Client: My target is the ABM domain of Bacillus subtilis heme-degrading monooxygenase HmoB: FAVLNNIAVTQEGRPLFENRFKNRAGKVENEPGFEAIRVLRPLDSDTYVILTLWETESAFQDWQQSGSYKEAHKKRDTSAGIDTTSIF

My starting minibinder is: SELARRRALIRASARRAAKSLLKGKPKVKLGDVNFTTKEFDLLTRNVALALRAAGKPVEILDASPEEYDAQ

Predicted starting complex, target first:
């Protein structure tokens, strides 16, 4: 089961986004059923695509309802112009 | 062969996903294919290729190098 997220990030927010993605990848790797994450960095636009691989759809849905998901979304206010709710 | 069938399925899934993303959908779910991690890397590559073909070039940041060397 794969999920692809479309995330618009300002040029100023890109370093913070990529750093937060790096830290989030480390946290999400501990989730039951998580298998992989990939990031597509835009070259001529402002939209990242994040791909996550899950063992099952239920594993993804459980993560969305977990504290790890909610904790990650609390950091949205510290990422200027970044919609972190669409990362996962 | 089954490998060729799997690769064709993955390419088609990538094109559909890329089309949805280009229309502005914030999230696309692909639940009709059980991906191995190697197949997930192929999916990722084909999404990037489809986005590039549509004028939205991207760079893959966390791809496994050994998948590309095997091709």
């Amino acid at each position: 089961f794969a999920v692809l997220n479309n995330i618009a990030v300002t040029q100023e927010g890109r370093p913070l986004f990529e750093n937060r993605f790096k830290n989030r990848a480390g946290k999400v790797e501990n989730e039951p059923g998580f298998e992989a994450i990939r990031v597509l960095r835009p070259l001529d636009s402002d939209t990242y695509v994040i791909l996550t691989l899950w063992e099952t759809e239920s594993a993804f849905q459980d993560w969305q309802q977990s504290g790890s998901y909610k904790e990650a979304h609390k950091k949205r206010d510290t990422s200027a112009g970044i919609d972190t709710t669409s990362i996962f | 062969s089954e490998l060729a069938r799997r690769r064709a399925l993955i390419r088609a899934s990538a094109r559909r996903a890329a089309k949805s993303l280009l229309k502005g959908k914030p999230k696309v779910k692909l639940g009709d294919v059980n991906f191995t991690t190697k197949e997930f890397d192929l999916l990722t590559r084909n999404v990037a290729l489809a986005l590039r073909a549509a004028g939205k070039p991207v760079e893959i940041l966390d791809a496994s190098p050994e998948e590309y060397d095997a091709q």

How does it sit?

Consultant: Every structure and binding verdict here comes from computation, not experiment. The binder's first strand pairs with the target backbone at A2 and L4, while its second strand and flanking loops pair with target V39, R41 and L43. Its second helix lies across the sheet, with F40 against target L51 and L53, and D41 salt-bridged to target R38. Residues are the binder's unless I assign them to the target.

Client: What does the first step, P26N/D41I/V58R, do to affinity?

Consultant: It leaves predicted affinity about the same. N26 keeps the backbone bond to target N6. I41 loses the salt bridge, while R58 reaches target P42 and the T47 backbone, so gains may offset losses.

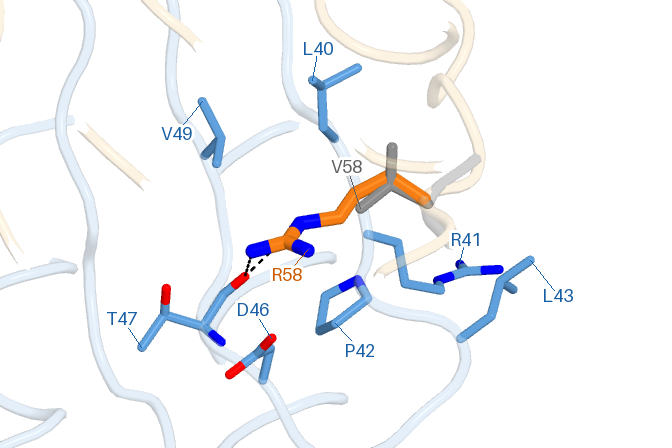
V58R near target L40, R41, P42 and T47, with the old side chain gray, the new one orange and target residues blue. The close-ups each come from a single predicted structure, whose polar contacts are dashed; some don't hold up in repeat predictions, and the text doesn't count them.

Client: Is F40Y/V47Y/L61M worth pursuing?

Consultant: No, it is predicted to bind worse. Y40 adds hydrogen bonds to the target backbone, Y47 reaches target V49, and M61 reaches target F21, but L21 loses its hold on target L4, N6 and V49. Bulky Y47 may crowd that patch, though no substitution is isolated.

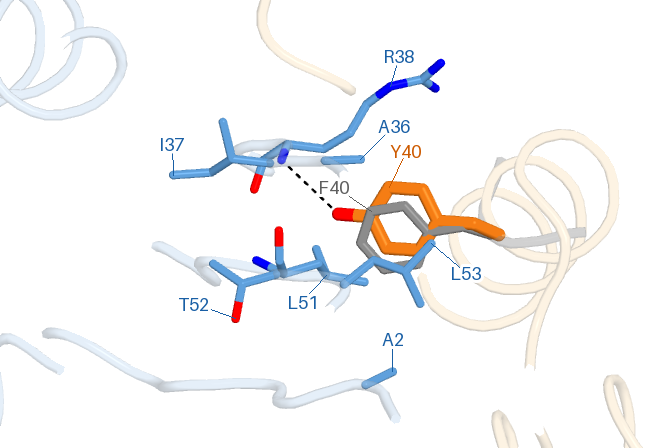
F40Y among target A36, R38, L51 and L53.

Client: What is the expected outcome of P26G/L30I/F40I?

Consultant: Probably unchanged binding. G26 and I30 preserve the backbone bonds to target N6 and A2. I40 loses target T52 but covers most of the same patch, suggesting an aromatic ring is optional.

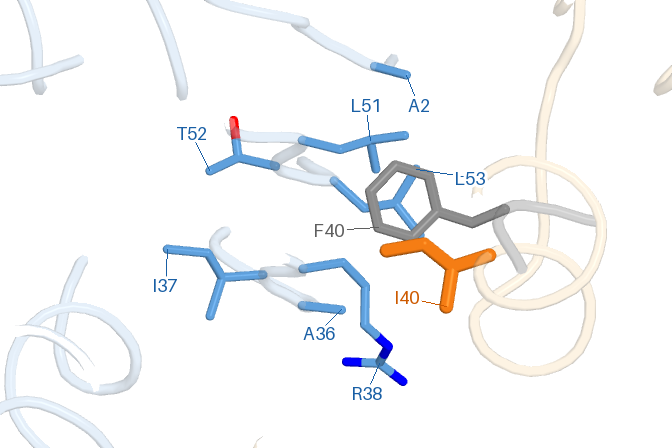
F40I beside target A36, R38, L51 and L53.

Client: How does K27Q/T37R affect affinity?

Consultant: It raises predicted affinity, making this the current lead. In the first strand, Q27 keeps target V3 and adds target F60. In the second helix, where T37 had no stable partner, the longer arginine touches target A36 and hydrogen-bonds to the target E35 backbone. Either substitution could be responsible.

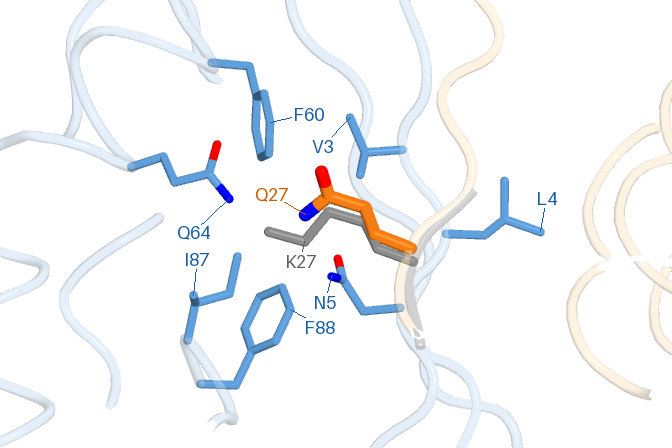
K27Q near target V3, F60 and Q64.

Client: Is K29M/E59L/Y68F worth keeping?

Consultant: Yes, it is modelled to bind slightly better and becomes the current lead. M29 touches target F60 as well as F1, plausibly because methionine suits aromatic neighbours. L59 gives up the salt bridge to target R41 but keeps the backbone bond. Position 68 has no lasting contact before or after.

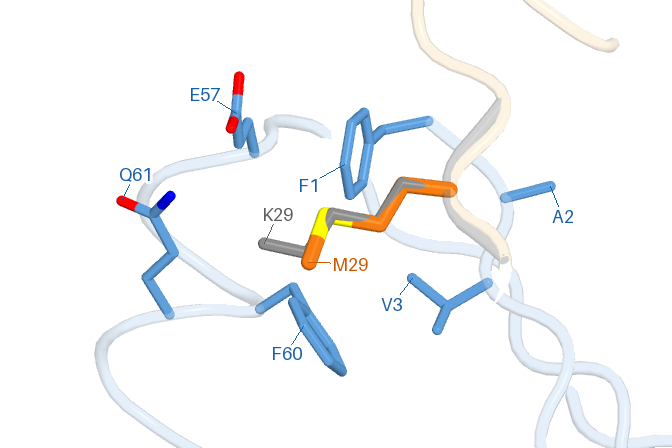
K29M beside target F1, V3 and F60.

Client: What should I expect from R37D/L59E/S64T?

Consultant: Probably diminished binding. D37 loses arginine's light contacts around target E35, E59 restores the salt bridge to target R41, and T64 only grazes target E29. An acid near target E35 may be unfavorable, but the contacts don't settle the cause.

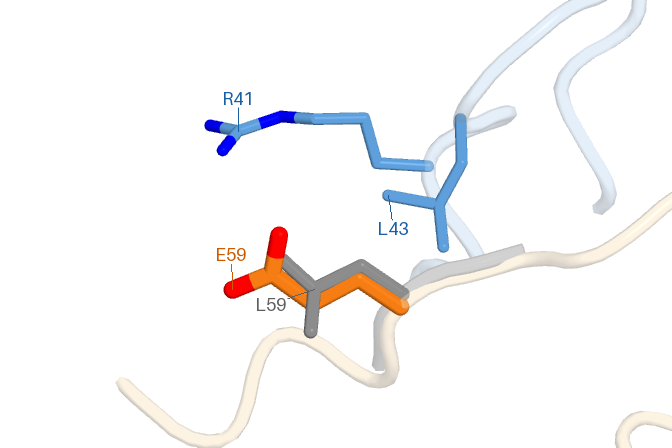
L59E beside target R41 and L43.

Client: What does L21S/F40T/G55R do to affinity?

Consultant: Little, according to the prediction. In the first helix, S21 hydrogen-bonds to target N6 but loses leucine's packing. T40 retains only target R38 and L53, and position 55 still just brushes target D44. A new backbone bond from G31 to target A2 may compensate.

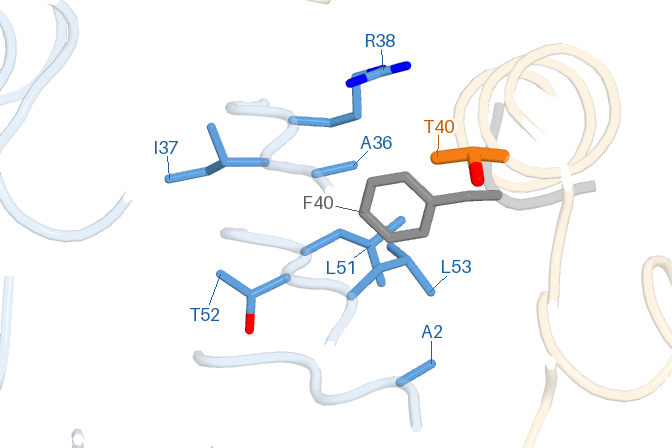
F40T near target R38, L51 and L53.

Client: Is Q27K/D41A/E67D worth pursuing?

Consultant: No, it is predicted to bind worse, and in a different pose. K27 leaves target V3 and F60 for the area around target F34, A41 trades the salt bridge for contact with target F88, and D67 pairs with target K75. With the whole binder displaced, I can't blame one substitution.

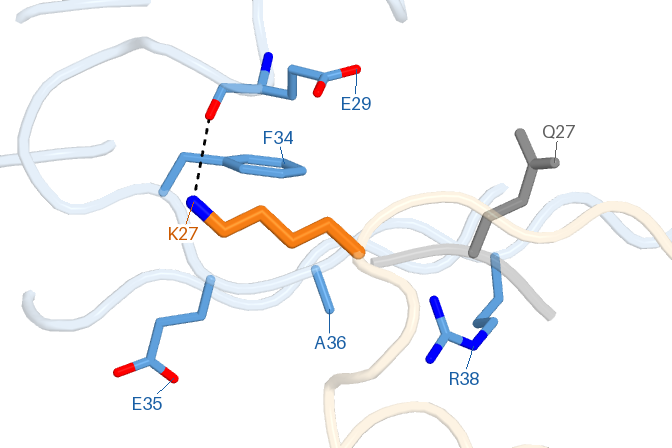
Q27K near target E29, F34 and R38, with the old binder laid onto the new pose.

Client: What is the likely outcome of P26L/V58L?

Consultant: Binding is expected to match the current lead. L26 keeps the backbone bond to target N6, and L58 adds target P42 to its neighbours. F68 gains target F21 and K22 while L61 loses target E18, with no apparent net benefit.

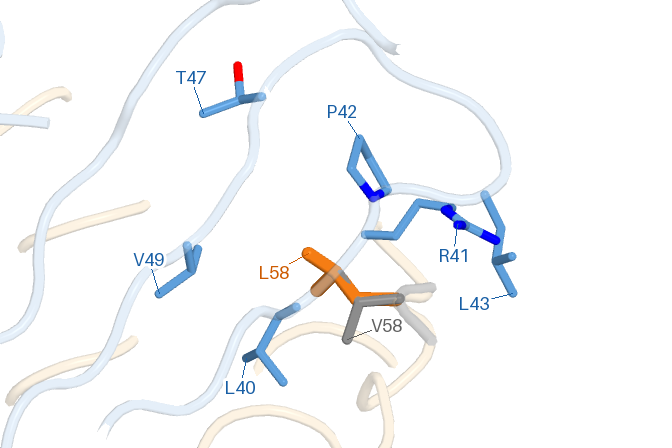
V58L beside target L40, R41 and P42.

Client: Does P26K/L59E change affinity?

Consultant: Computed affinity stays about level. Both positions keep their backbone bonds and gain salt bridges, K26 to target D83 and E59 to target R41. Such pairs often earn little because the charges must shed water to meet, which may apply here.

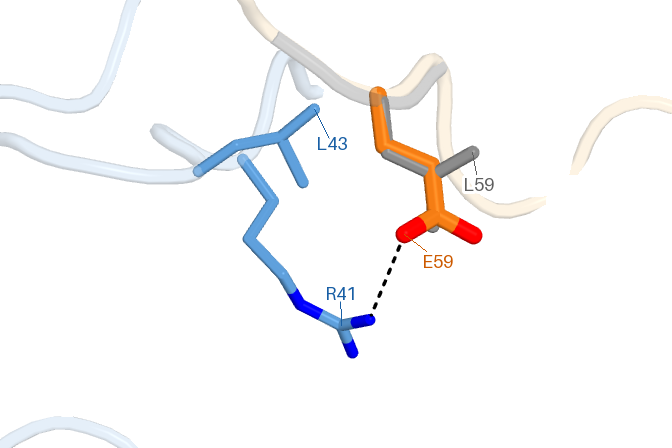
L59E with target R41 and L43.

Client: Is M29K/L59E a step worth taking?

Consultant: Not for binding, which is predicted to be unchanged. K29 keeps target F1 but loses target F60, and E59 regains its salt bridge. Since this reverses two earlier substitutions without clear cost, any advantage from them seems small.

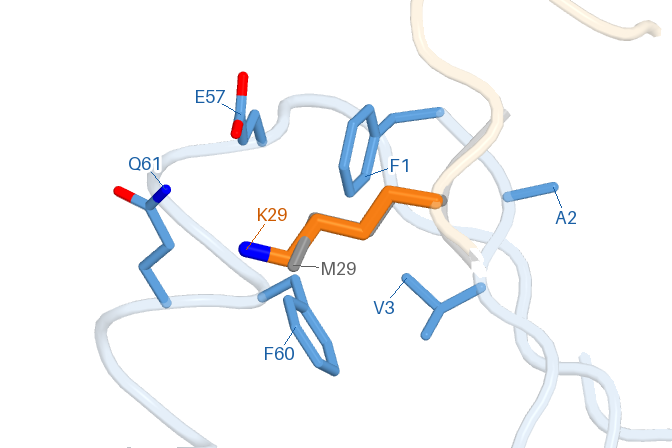
M29K near target F1, E57 and F60.

Client: What is expected of Q27Y/P57R?

Consultant: Probably similar binding. Y27 swaps target V3 and F60 for target N5 and I87. In the loop, R57 retains proline's contacts and adds a salt bridge to target D44. The new partners appear to be an even trade.

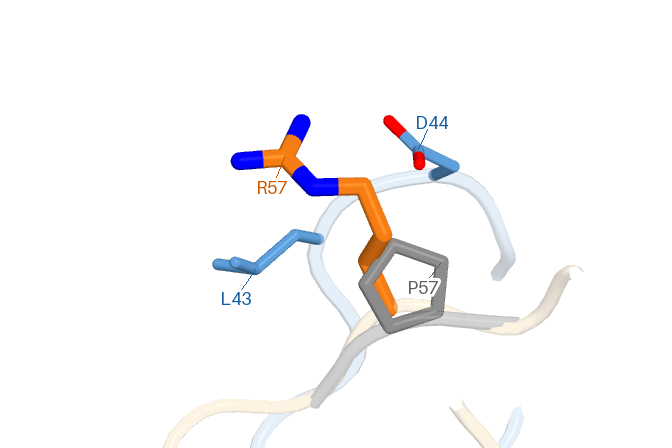
P57R beside target L43 and D44.

Client: What does D41T/L59E/E67D do to affinity?

Consultant: It leaves modelled affinity roughly where it is. T41 loses the salt bridge to target R38, E59 makes one with target R41, and D67 newly reaches target A36 and the I37 backbone. The D41 bridge looks dispensable in this combination.

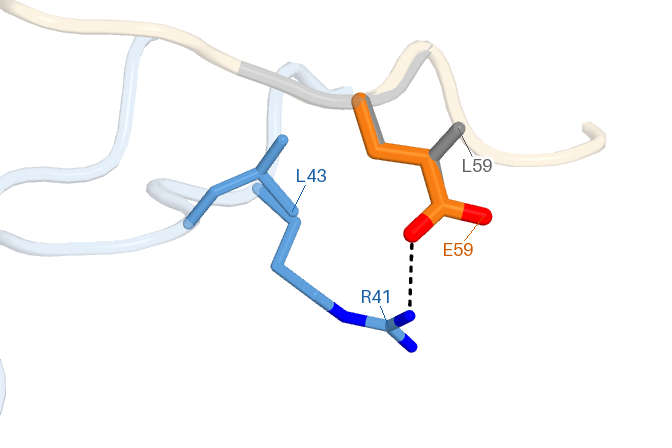
L59E next to target R41 and L43.

Client: Should I pursue P26G/L30I/A63S?

Consultant: Not for binding; the prediction is about the same. G26 and I30 again keep their backbone bonds, and S63, like alanine, only skims the target near R38. Backbone pairing seems to accommodate different side chains here.

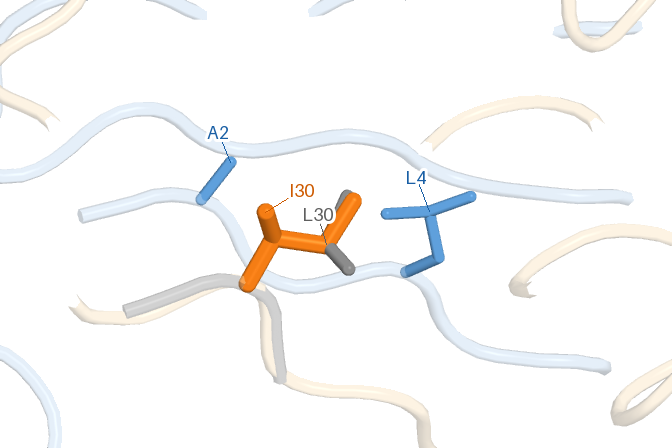
L30I beside target A2 and L4.

Client: What is the expected outcome of L21Y/F35S/T44Q?

Consultant: Probably unchanged binding. Y21 leaves target L4 but hydrogen-bonds to target S45 and the T47 backbone. S35 loses the ring's contacts with target A2 and L53, while the longer Q44 adds target L40. These shifts may cancel.

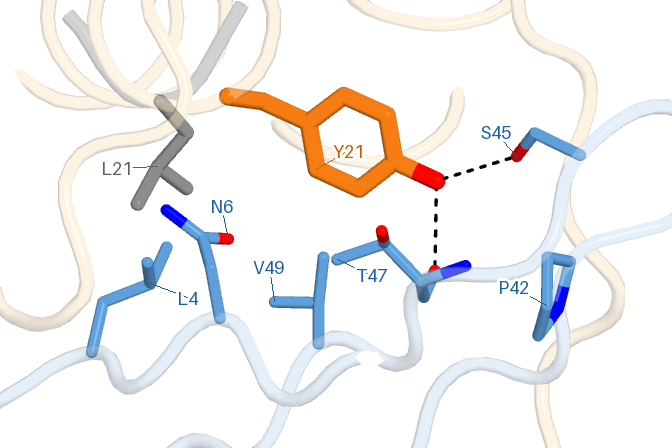
L21Y among target N6, S45, T47 and V49.

Client: How does F40V/L59E/E67D affect affinity?

Consultant: Predicted affinity hardly moves. The smaller V40 loses target L51 and T52, E59 bridges to target R41, and D67 grazes target R38. T44 and V47 settle against target L40, perhaps making up for the lost packing.

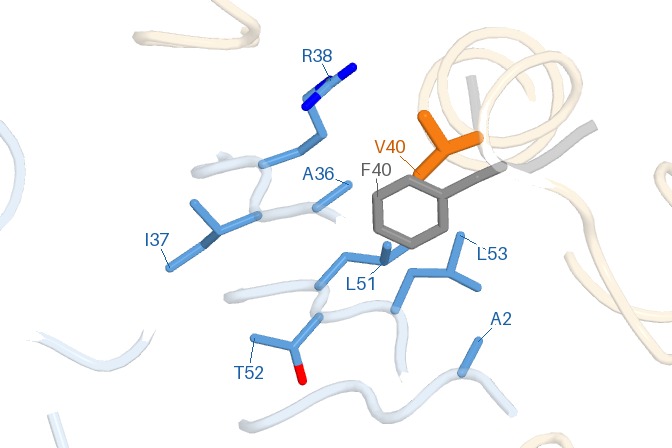
F40V near target A36, R38 and L53.

Client: Is K19R/G31P/K56R worth pursuing?

Consultant: Yes, it is predicted to bind slightly better and becomes the current lead. Where K56 only skimmed target D44 and S45, R56 hydrogen-bonds to target N6 and the T47 backbone, as arginine's multiple donors allow. P31 rests against target F1, which glycine hardly reached, and position 19 remains without a stable partner. The two loop substitutions are the likelier contributors, though neither is isolated.

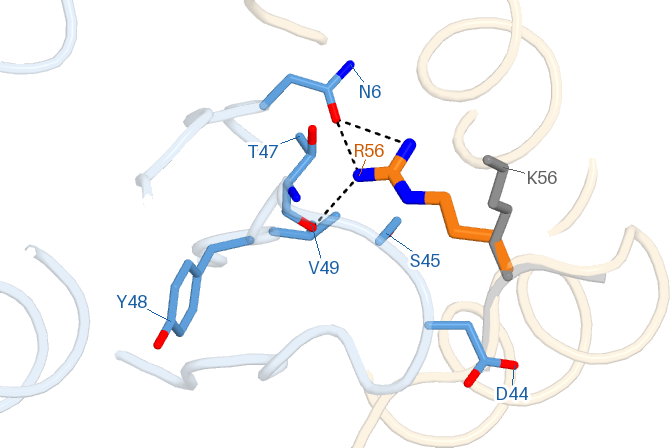
K56R near target N6, D44, S45 and T47.

Client: Which design is best overall?

Consultant: That one, carrying K19R/K27Q/K29M/G31P/T37R/K56R/E59L/Y68F. It is predicted to bind far better than the start, with moderate confidence in its interface: SELARRRALIRASARRAARSLLKGKPQVMLPDVNFTRKEFDLLTRNVALALRAAGRPVLILDASPEEFDAQ

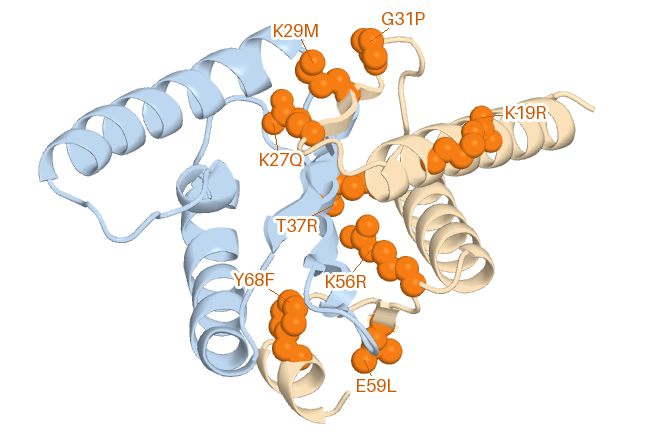
The final complex, target pale blue and binder pale orange, with side chains that differ from the start as orange spheres.

Client: So what does this target want from a binder?

Consultant: The predictions favor backbone pairing along two stretches: binder positions 26, 28 and 30 with target N6, L4 and A2, and binder positions 57, 59 and 61 with target L43, R41 and V39. Between them, hydrophobic side chains at 21, 35, 40, 47, 58 and 60 cover the sheet, although several accept replacements and position 40 tolerates smaller residues.

The predicted gains come around the edges, always in combinations: glutamine at 27 near target F60, nonpolar residues at 29 and 31 against target F1, and arginines at 37 and 56 reaching the target backbone. Extra salt bridges bring no clear benefit. The predictions argue against the combinations that put tyrosines at 40 and 47 or an acid at 37, and against Q27K/D41A/E67D, which shifts the pose.